The target is a DUF6894 domain-containing protein from Sphingomonas.

Target sequence: MRYFFHINDGKDLRDSVGVEFASTHEARLQAVQTAGALIADNAHQFWAAEEWSMVVTDADNLILFMLTFNGTMAPAAEQLIRLPQHFLPQIGIPRSGA

Starting nanobody, numbered sequentially along the chain: QVQLQESGGGLVQAGGSLRLSCTTSGLNLSNRLISWFRQAPGEEREFVGAIKWSDGSTDYADSVKGRFTISRDNAKNTFYLQMNSLKTEDTAVYYCAASASPLYRSLNFVTYWGQGTQVTVSS

Predicted complex (target, then binder):
């Protein structure tokens, strides 16, 4: 089946070529690997857009699945927001609580 | 800093040959492809061909199959586009490109572009 990988990184980038995969499982694995690589290569631009997305369709623009990545800045609030200690990973955290 | 630098463009007569080079720096090639694209005036960039760094496998646009050959020099992080039997229709700016994904025929998946080198084929 031919899968079309459309990207929005602040610009709408339509895929008119597509790629053949033997299964949807292979297409999903490749989508994740590709998204990770593209985001990593363009890390300096990631924060310029509100959302990074990949929408994967068939030849008739039927959405089969999608990936989204968002970065969110903490608000410039009058009160700082801290993670409660019980939600932190088991990894060592500086004694002042991150 | 990632850089792709093309060289070897110029003026050549139809039927002639030309070899372009693309030298890369600052990029881990092990899971990537290097592609060649071209753009004639007033047209969109079009895929020419690609080579997978890991195993040297190649793919070509139908318009250049049998005339163009892509190769690599692993020791120098350098890729070549050998263009034979050139036609006036091959006149374009040629770009070296790096893709993070085997989805290399689409511009969407090119992360790094070279500056381009002009190839002009005269009749």
């Amino acid at each position: 089946m031919r899968y079309f990988f459309h990207i929005n990184d602040g610009k709408d980038l339509r895929d008119s070529v597509g790629v053949e995969f033997a299964s949807t499982h292979e297409a999903r694995l490749q989508a994740v690997q590709t998204a990770g690589a593209l985001i990593a290569d363009n890390a300096h631009q990631f924060w310029a857009a509100e959302e990074w997305s990949m929408v994967v369709t068939d030849a008739d623009n039927l959405i089969l699945f999608m990936l989204t990545f968002n970065g969110t800045m903490a608000p410039a609030a009058e009160q700082l927001i801290r993670l409660p200690q019980h939600f932190l990973p088991q990894i060592g955290i500086p004694r002042s609580g991150a | 800093q990632v850089q792709l630098q093309e060289s070897g463009g110029g003026l050549v007569q139809a039927g002639g040959s030309l070899r372009l080079s693309c030298t890369t720096s600052g990029l881990n090639l092990s899971n990537r492809l290097i592609s060649w694209f071209r753009q004639a005036p007033g047209e969109e960039r079009e895929f020419v061909g690609a080579i997978k760094w890991s195993d040297g496998s190649t793919d070509y646009a139908d318009s250049v199959k049998g005339r163009f050959t892509i190769s690599r020099d692993n020791a120098k992080n350098t890729f070549y586009l050998q263009m034979n039997s050139l036609k006036t229709e091959d006149t374009a700016v040629y770009y070296c490109a790096a893709s993070a994904s085997p989805l290399y025929r689409s511009l969407n998946f090119v992360t790094y572009w070279g500056q381009g080198t002009q190839v002009t084929v005269s009749s």

All structures and binding effects described here are computed predictions rather than measurements.

## Variant 1: Two arginines

R32H/R105Y reduces predicted binding. In the starting nanobody, our first working design, R32 in CDR1 forms a salt bridge with target D41, and R105 in CDR3 rests against target V17. The variant cannot be placed reliably, so its contacts are unknown. Histidine is shorter and mostly neutral, which may cost the bridge.

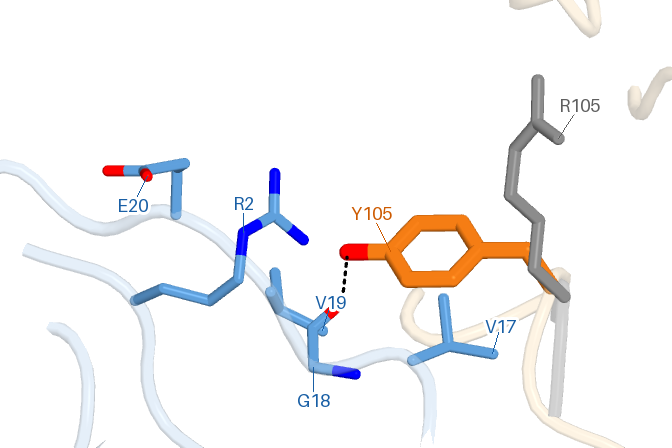
R105Y near target V17 and V19, with the old side chain gray, the new one orange and target residues blue. Here and below, any dashes link polar atoms that lie close in one sampled model; some don't hold up in repeat predictions, and the text doesn't count them.

## Variant 2: Aromatics in CDR3

With F109I/Y112N, the modelled interaction gets weaker. Binder F109 normally sits against target F5, I7 and T34, while Y112 meets target D41. Both replacements remove a ring and plausibly some contact surface, but no dependable pose emerges to show this.

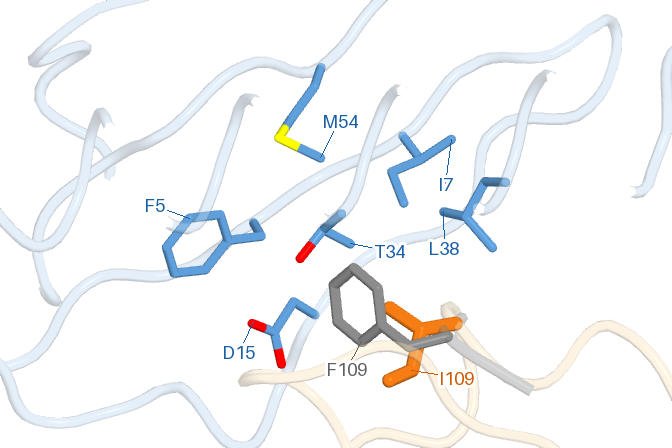
F109I near target F5, I7 and T34.

## Variant 3: Rings at 32 and 112

Predicted binding is reduced by R32Y/Y112W. Both original residues contact target D41. Tyrosine cannot pair charges as arginine does, and tryptophan needs more room, so either could contribute. The binder's placement is uncertain.

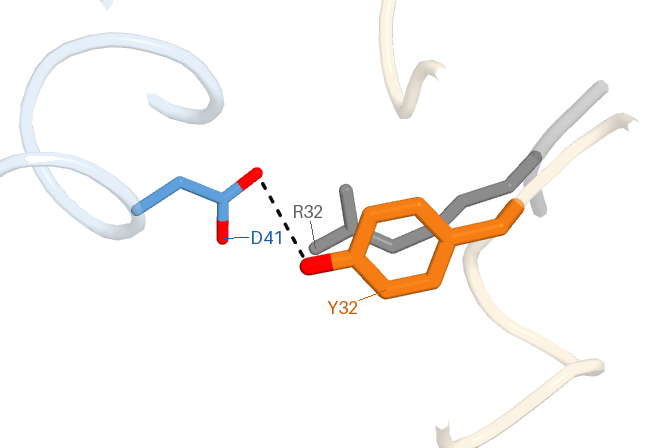
R32Y beside target D41.

## Variant 4: Adding charges

A100E/T111K weakens the modelled interaction. In CDR3, A100 touches target A37 and T111 hydrogen-bonds to target D41. Glutamate may be repelled by that nearby aspartate, and lysine may be too long to replace threonine, though there is no trustworthy pose to check.

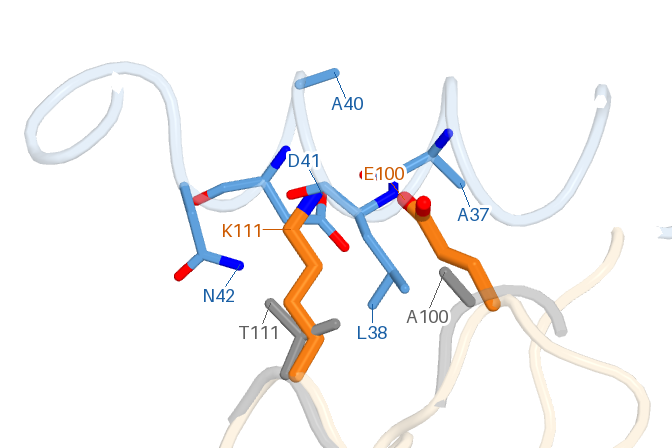
A100E/T111K laid onto the earlier design's pose, near target A37 and D41.

## Variant 5: Leucine and tryptophan

R32L/Y112W also reduces predicted binding, and leaves the docking unresolved. Leucine offers target D41 neither a charge nor a side-chain hydrogen bond. Because Y112W recurs from variant 3, we cannot separate its effect from the loss of arginine.

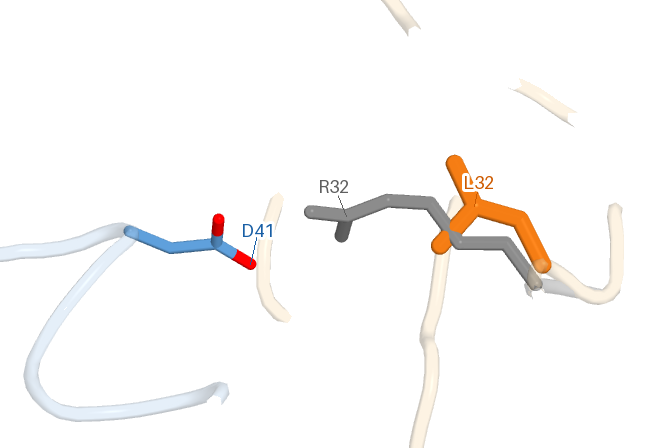
R32L laid onto the earlier design's pose, beside target D41.

## Variant 6: Hydrophobic residues in CDR3

L103I/F109K leaves predicted binding essentially unchanged. Binder L103 contacts target F5, V19, F21 and T34, and isoleucine keeps these except for trading F21 for Q30. K109 leaves phenylalanine's site for target L13.

The pose shifts: binder N108 loses its hydrogen bonds to the backbone of target L13 and R14, while Y112 gains one to target D41. Such rearrangement may offset the losses, but the working design stays as it was.

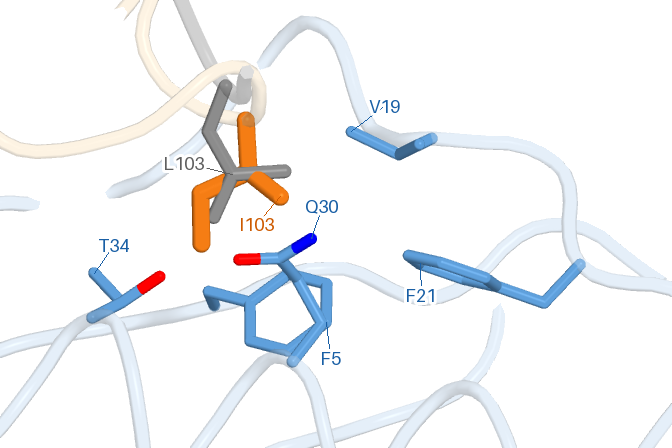
L103I among target F5, V19, F21, Q30 and T34.

## Variant 7: Two tyrosines

The modelled interaction is weaker with N108Y/T111Y. Compact polar residues, which hydrogen-bond to the target's L13 and R14 backbone and to its D41, give way to large rings. These may not fit the same geometry, although the model settles on no clear arrangement.

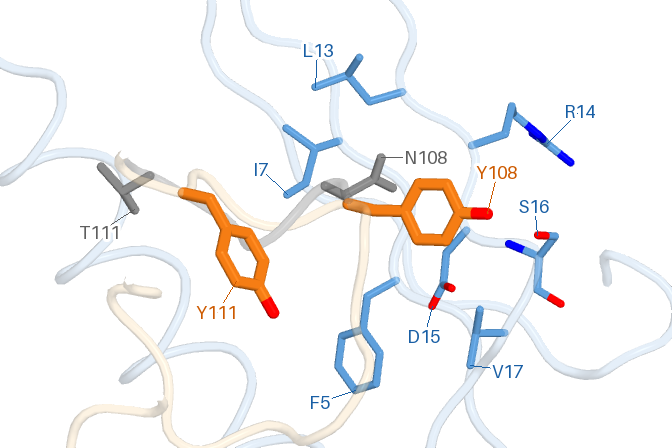
N108Y/T111Y laid onto the earlier design's pose, near target L13, R14 and D15.

## Variant 8: Glutamine and isoleucine

R32Q/F109I reduces predicted binding, with no reliable pose. Glutamine is polar but cannot form a salt bridge to target D41, and isoleucine removes the ring beside target F5 and I7. Each replacement of R32 has accompanied a decline, which suggests its charge matters, but none was made alone.

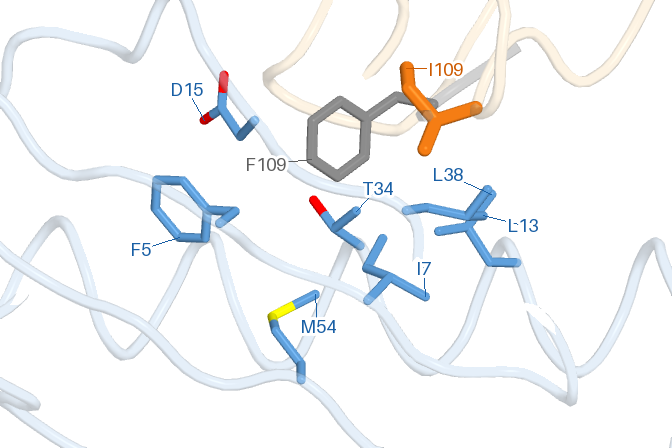
F109I near target F5, I7 and L38.

## Variant 9: Positions 100 and 102

Predicted binding is about the same with A100R/P102N. R100 retains alanine's contact with target A37, hydrogen-bonds to its backbone and forms a salt bridge with target D41. N102 hydrogen-bonds to target Q30, which proline only grazes. The cost of stripping water from polar groups may cancel these gains. Neither substitution is kept.

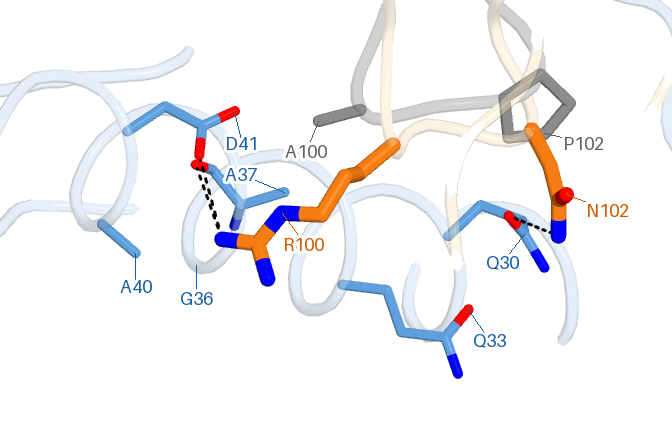
A100R/P102N near target Q30, A37 and D41.

## Variant 10: Asparagine and methionine

P102N/F109M makes no appreciable difference to predicted binding and is set aside. N102 again hydrogen-bonds to target Q30. M109 retains target F5 and I7 but loses T34, suggesting that a flexible hydrophobic chain can do much of the ring's work.

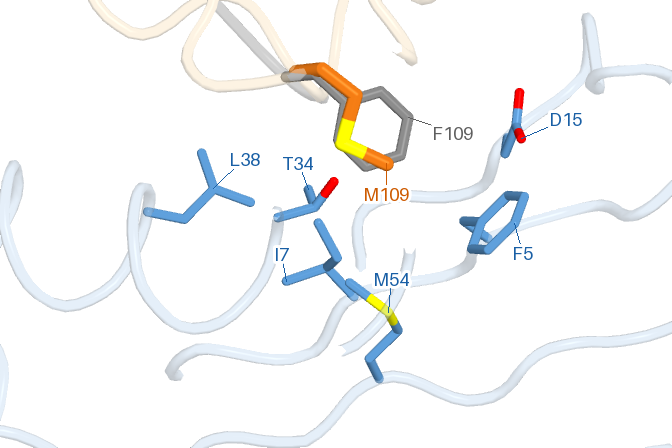
M109 replacing F109 near target F5, I7 and T34.

## Variant 11: Positions 102 and 111

P102Y/T111I makes the modelled interaction weaker, and its geometry is uncertain. Tyrosine adds bulk where proline skims target Q30. Isoleucine is branched like threonine but lacks the hydroxyl for bonding to target D41. Variants 4 and 7 also replaced this small hydroxyl-bearing residue, hinting at its value.

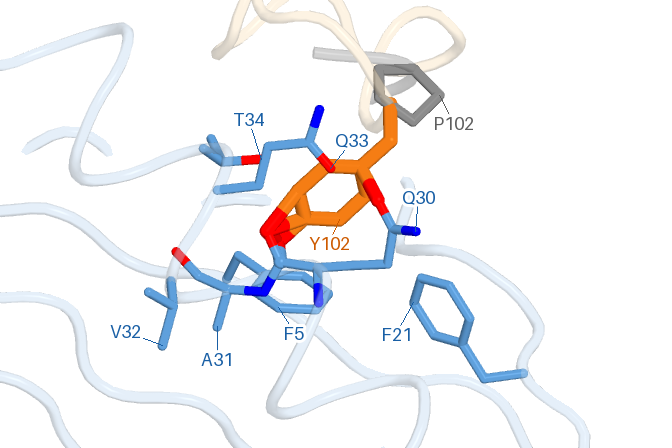
P102Y near target Q30 and T34.

## Variant 12: Glutamate and threonine

With L103E/S106T, predicted binding is roughly unchanged. E103 abandons leucine's hydrophobic site and contacts target Q30. Binder Y104 moves against target F5 and V19, possibly compensating, while N108 loses target L13. Position 106 stays peripheral: serine brushes target D15 and V17, and threonine only V17. The starting sequence remains the working design.

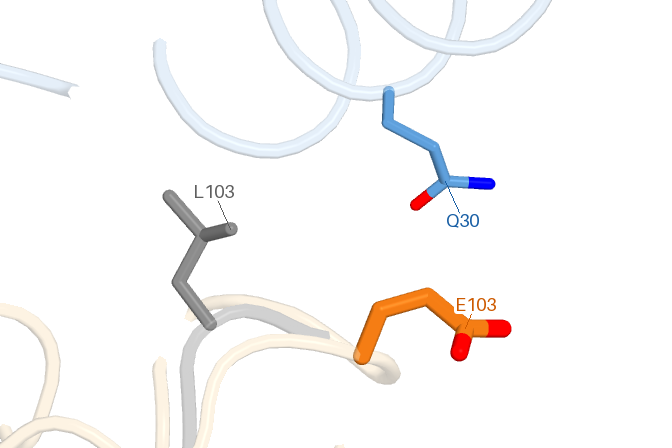
L103E beside target Q30, with the old binder laid onto the new pose.

## Variant 13: Exchanging aromatics

W53Y/Y112F improves predicted binding and becomes the working design. Position 53, in CDR2, has no persistent target contact with either residue, and F112 lies against target D41 as tyrosine did.

Elsewhere, binder S101 gains a hydrogen bond to target Q30, and Y104 reaches target F5. Binder L103 trades target F5 and T34 for Q30, and N108 loses its bond to target L13. These contacts do not reveal which substitution helps.

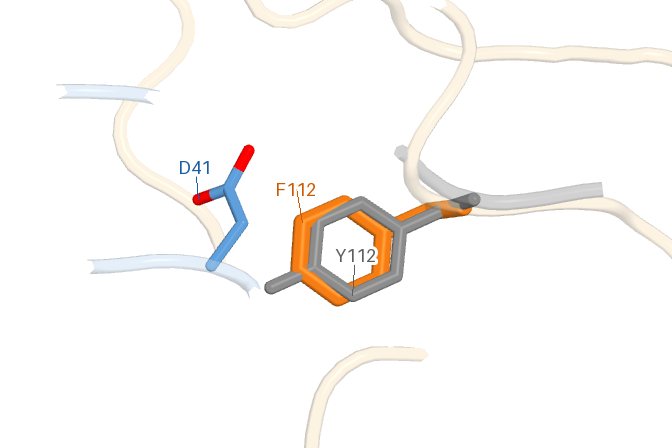
Y112F beside target D41.

## Variant 14: Positions 104 and 109

Against the new working design, Y104F/F109K reduces predicted binding. F104 keeps target F5 and T34 but loses V19. F109 contacts target F5, I7, T34 and L38, whereas lysine retains only I7. Poorer coverage of this largely nonpolar surface is a plausible cause. F109K was tolerated in variant 6, however, so any cost seems to depend on context.

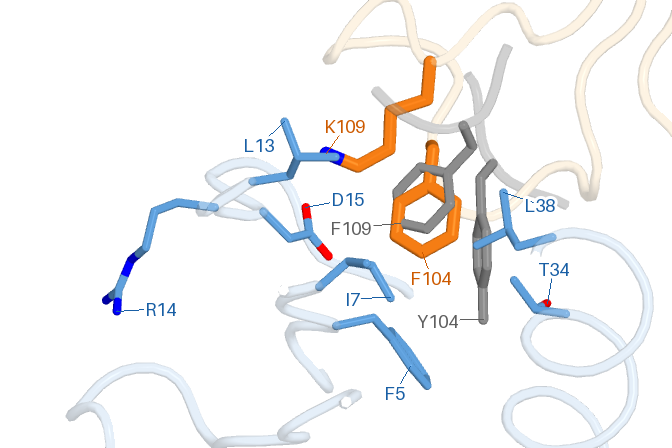
Y104F/F109K near target F5, I7, T34 and L38.

## Variant 15: Aspartate and serine

The modelled interaction gets stronger with N108D/T111S, and both substitutions join the working design. S111 preserves threonine's hydrogen bond to target D41 with less bulk. D108 loses asparagine's bond to the backbone of target R14 and only skims target L13.

The pose shifts, returning binder L103 to target F5 and T34 and letting Y104 hydrogen-bond to the F5 backbone. Binder Y104 loses target V19, and F109 loses target T34 and L38. The benefit may come from this reseating of CDR3.

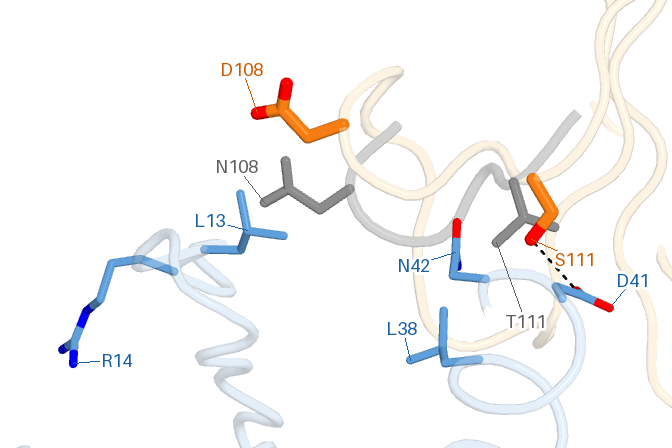
N108D/T111S near target L13, R14 and D41.

## Variant 16: Hydroxyls at 101 and 112

S101A/F112Y greatly reduces predicted binding. Binder S101 hydrogen-bonds to target T34, whereas alanine can use only its backbone, bonding to target Q30 and T34. Y112 adds a hydrogen bond to target D41.

In the altered pose, binder A100 loses target A37, and P102 displaces L103 from target F5 and V19. The serine hydroxyl may hold the loop in register, but the return to tyrosine could also contribute.

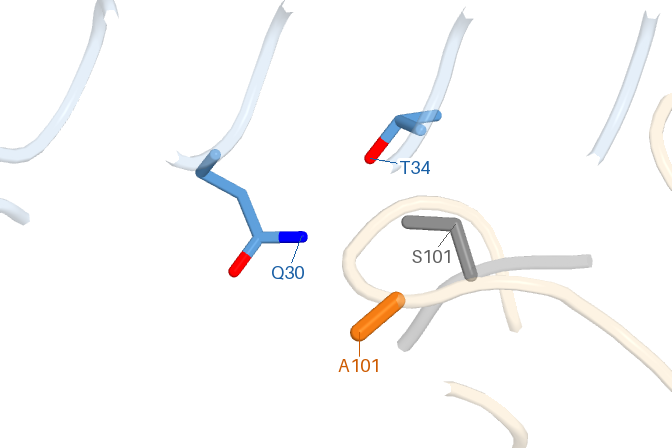
S101A beside target Q30 and T34.

## Variant 17: Positions 33 and 108

Predicted binding is improved by L33A/D108N, and both are kept. Position 33, in CDR1, makes no lasting target contact before or after, so any effect is probably indirect. Where D108 only skimmed target L13, asparagine hydrogen-bonds to the backbone of target F5 and L13 and nestles against I7 and L13. Its amide can donate hydrogen bonds, which a carboxylate cannot.

The pose moves again. Binder R105 gains target V17 and F109 gains target F5 and V19, while L103 loses target F5 and Q30, and Y104 loses its backbone bond. Since variant 15 improved with the opposite change at 108, asparagine cannot take sole credit.

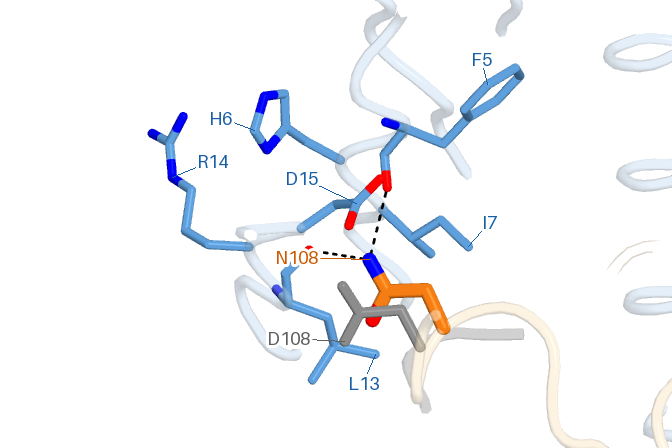
D108N near target F5, I7 and L13, with the old binder laid onto the new pose.

## What the target wants

Variant 17 is the best design overall. It differs from the start by L33A/W53Y/T111S/Y112F, with a confidently modelled interface and much stronger predicted binding.

Final sequence: QVQLQESGGGLVQAGGSLRLSCTTSGLNLSNRAISWFRQAPGEEREFVGAIKYSDGSTDYADSVKGRFTISRDNAKNTFYLQMNSLKTEDTAVYYCAASASPLYRSLNFVSFWGQGTQVTVSS

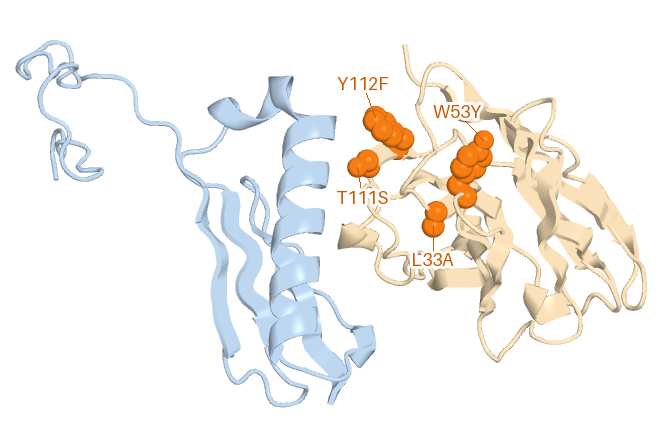
The final complex, with the target pale blue, the binder pale orange and side chains that differ from the start as orange spheres.

The predictions favor surrounding target D41 with a positive charge at binder position 32, a small hydroxyl-bearing residue at 111 and phenylalanine at 112. CDR3 carries most of the interface. Its A100 meets target A37 and L38, while S101 hydrogen-bonds to target T34. Hydrophobic L103 covers target F21, and F109 covers target F5, V19 and T34, although both positions tolerate some replacements. Binder N108 supplies an amide for the target backbone, S106 bonds to target D15, and R105 rests against target V17.

The predictions disfavor variants that remove the charge at 32, enlarge 111, put tyrosine at 108, or combine loss of the hydroxyl at 101 with tyrosine at 112. Extra polar contacts at 100 and 102 bring no predicted gain. Because every substitution came paired with another, these preferences remain inferences.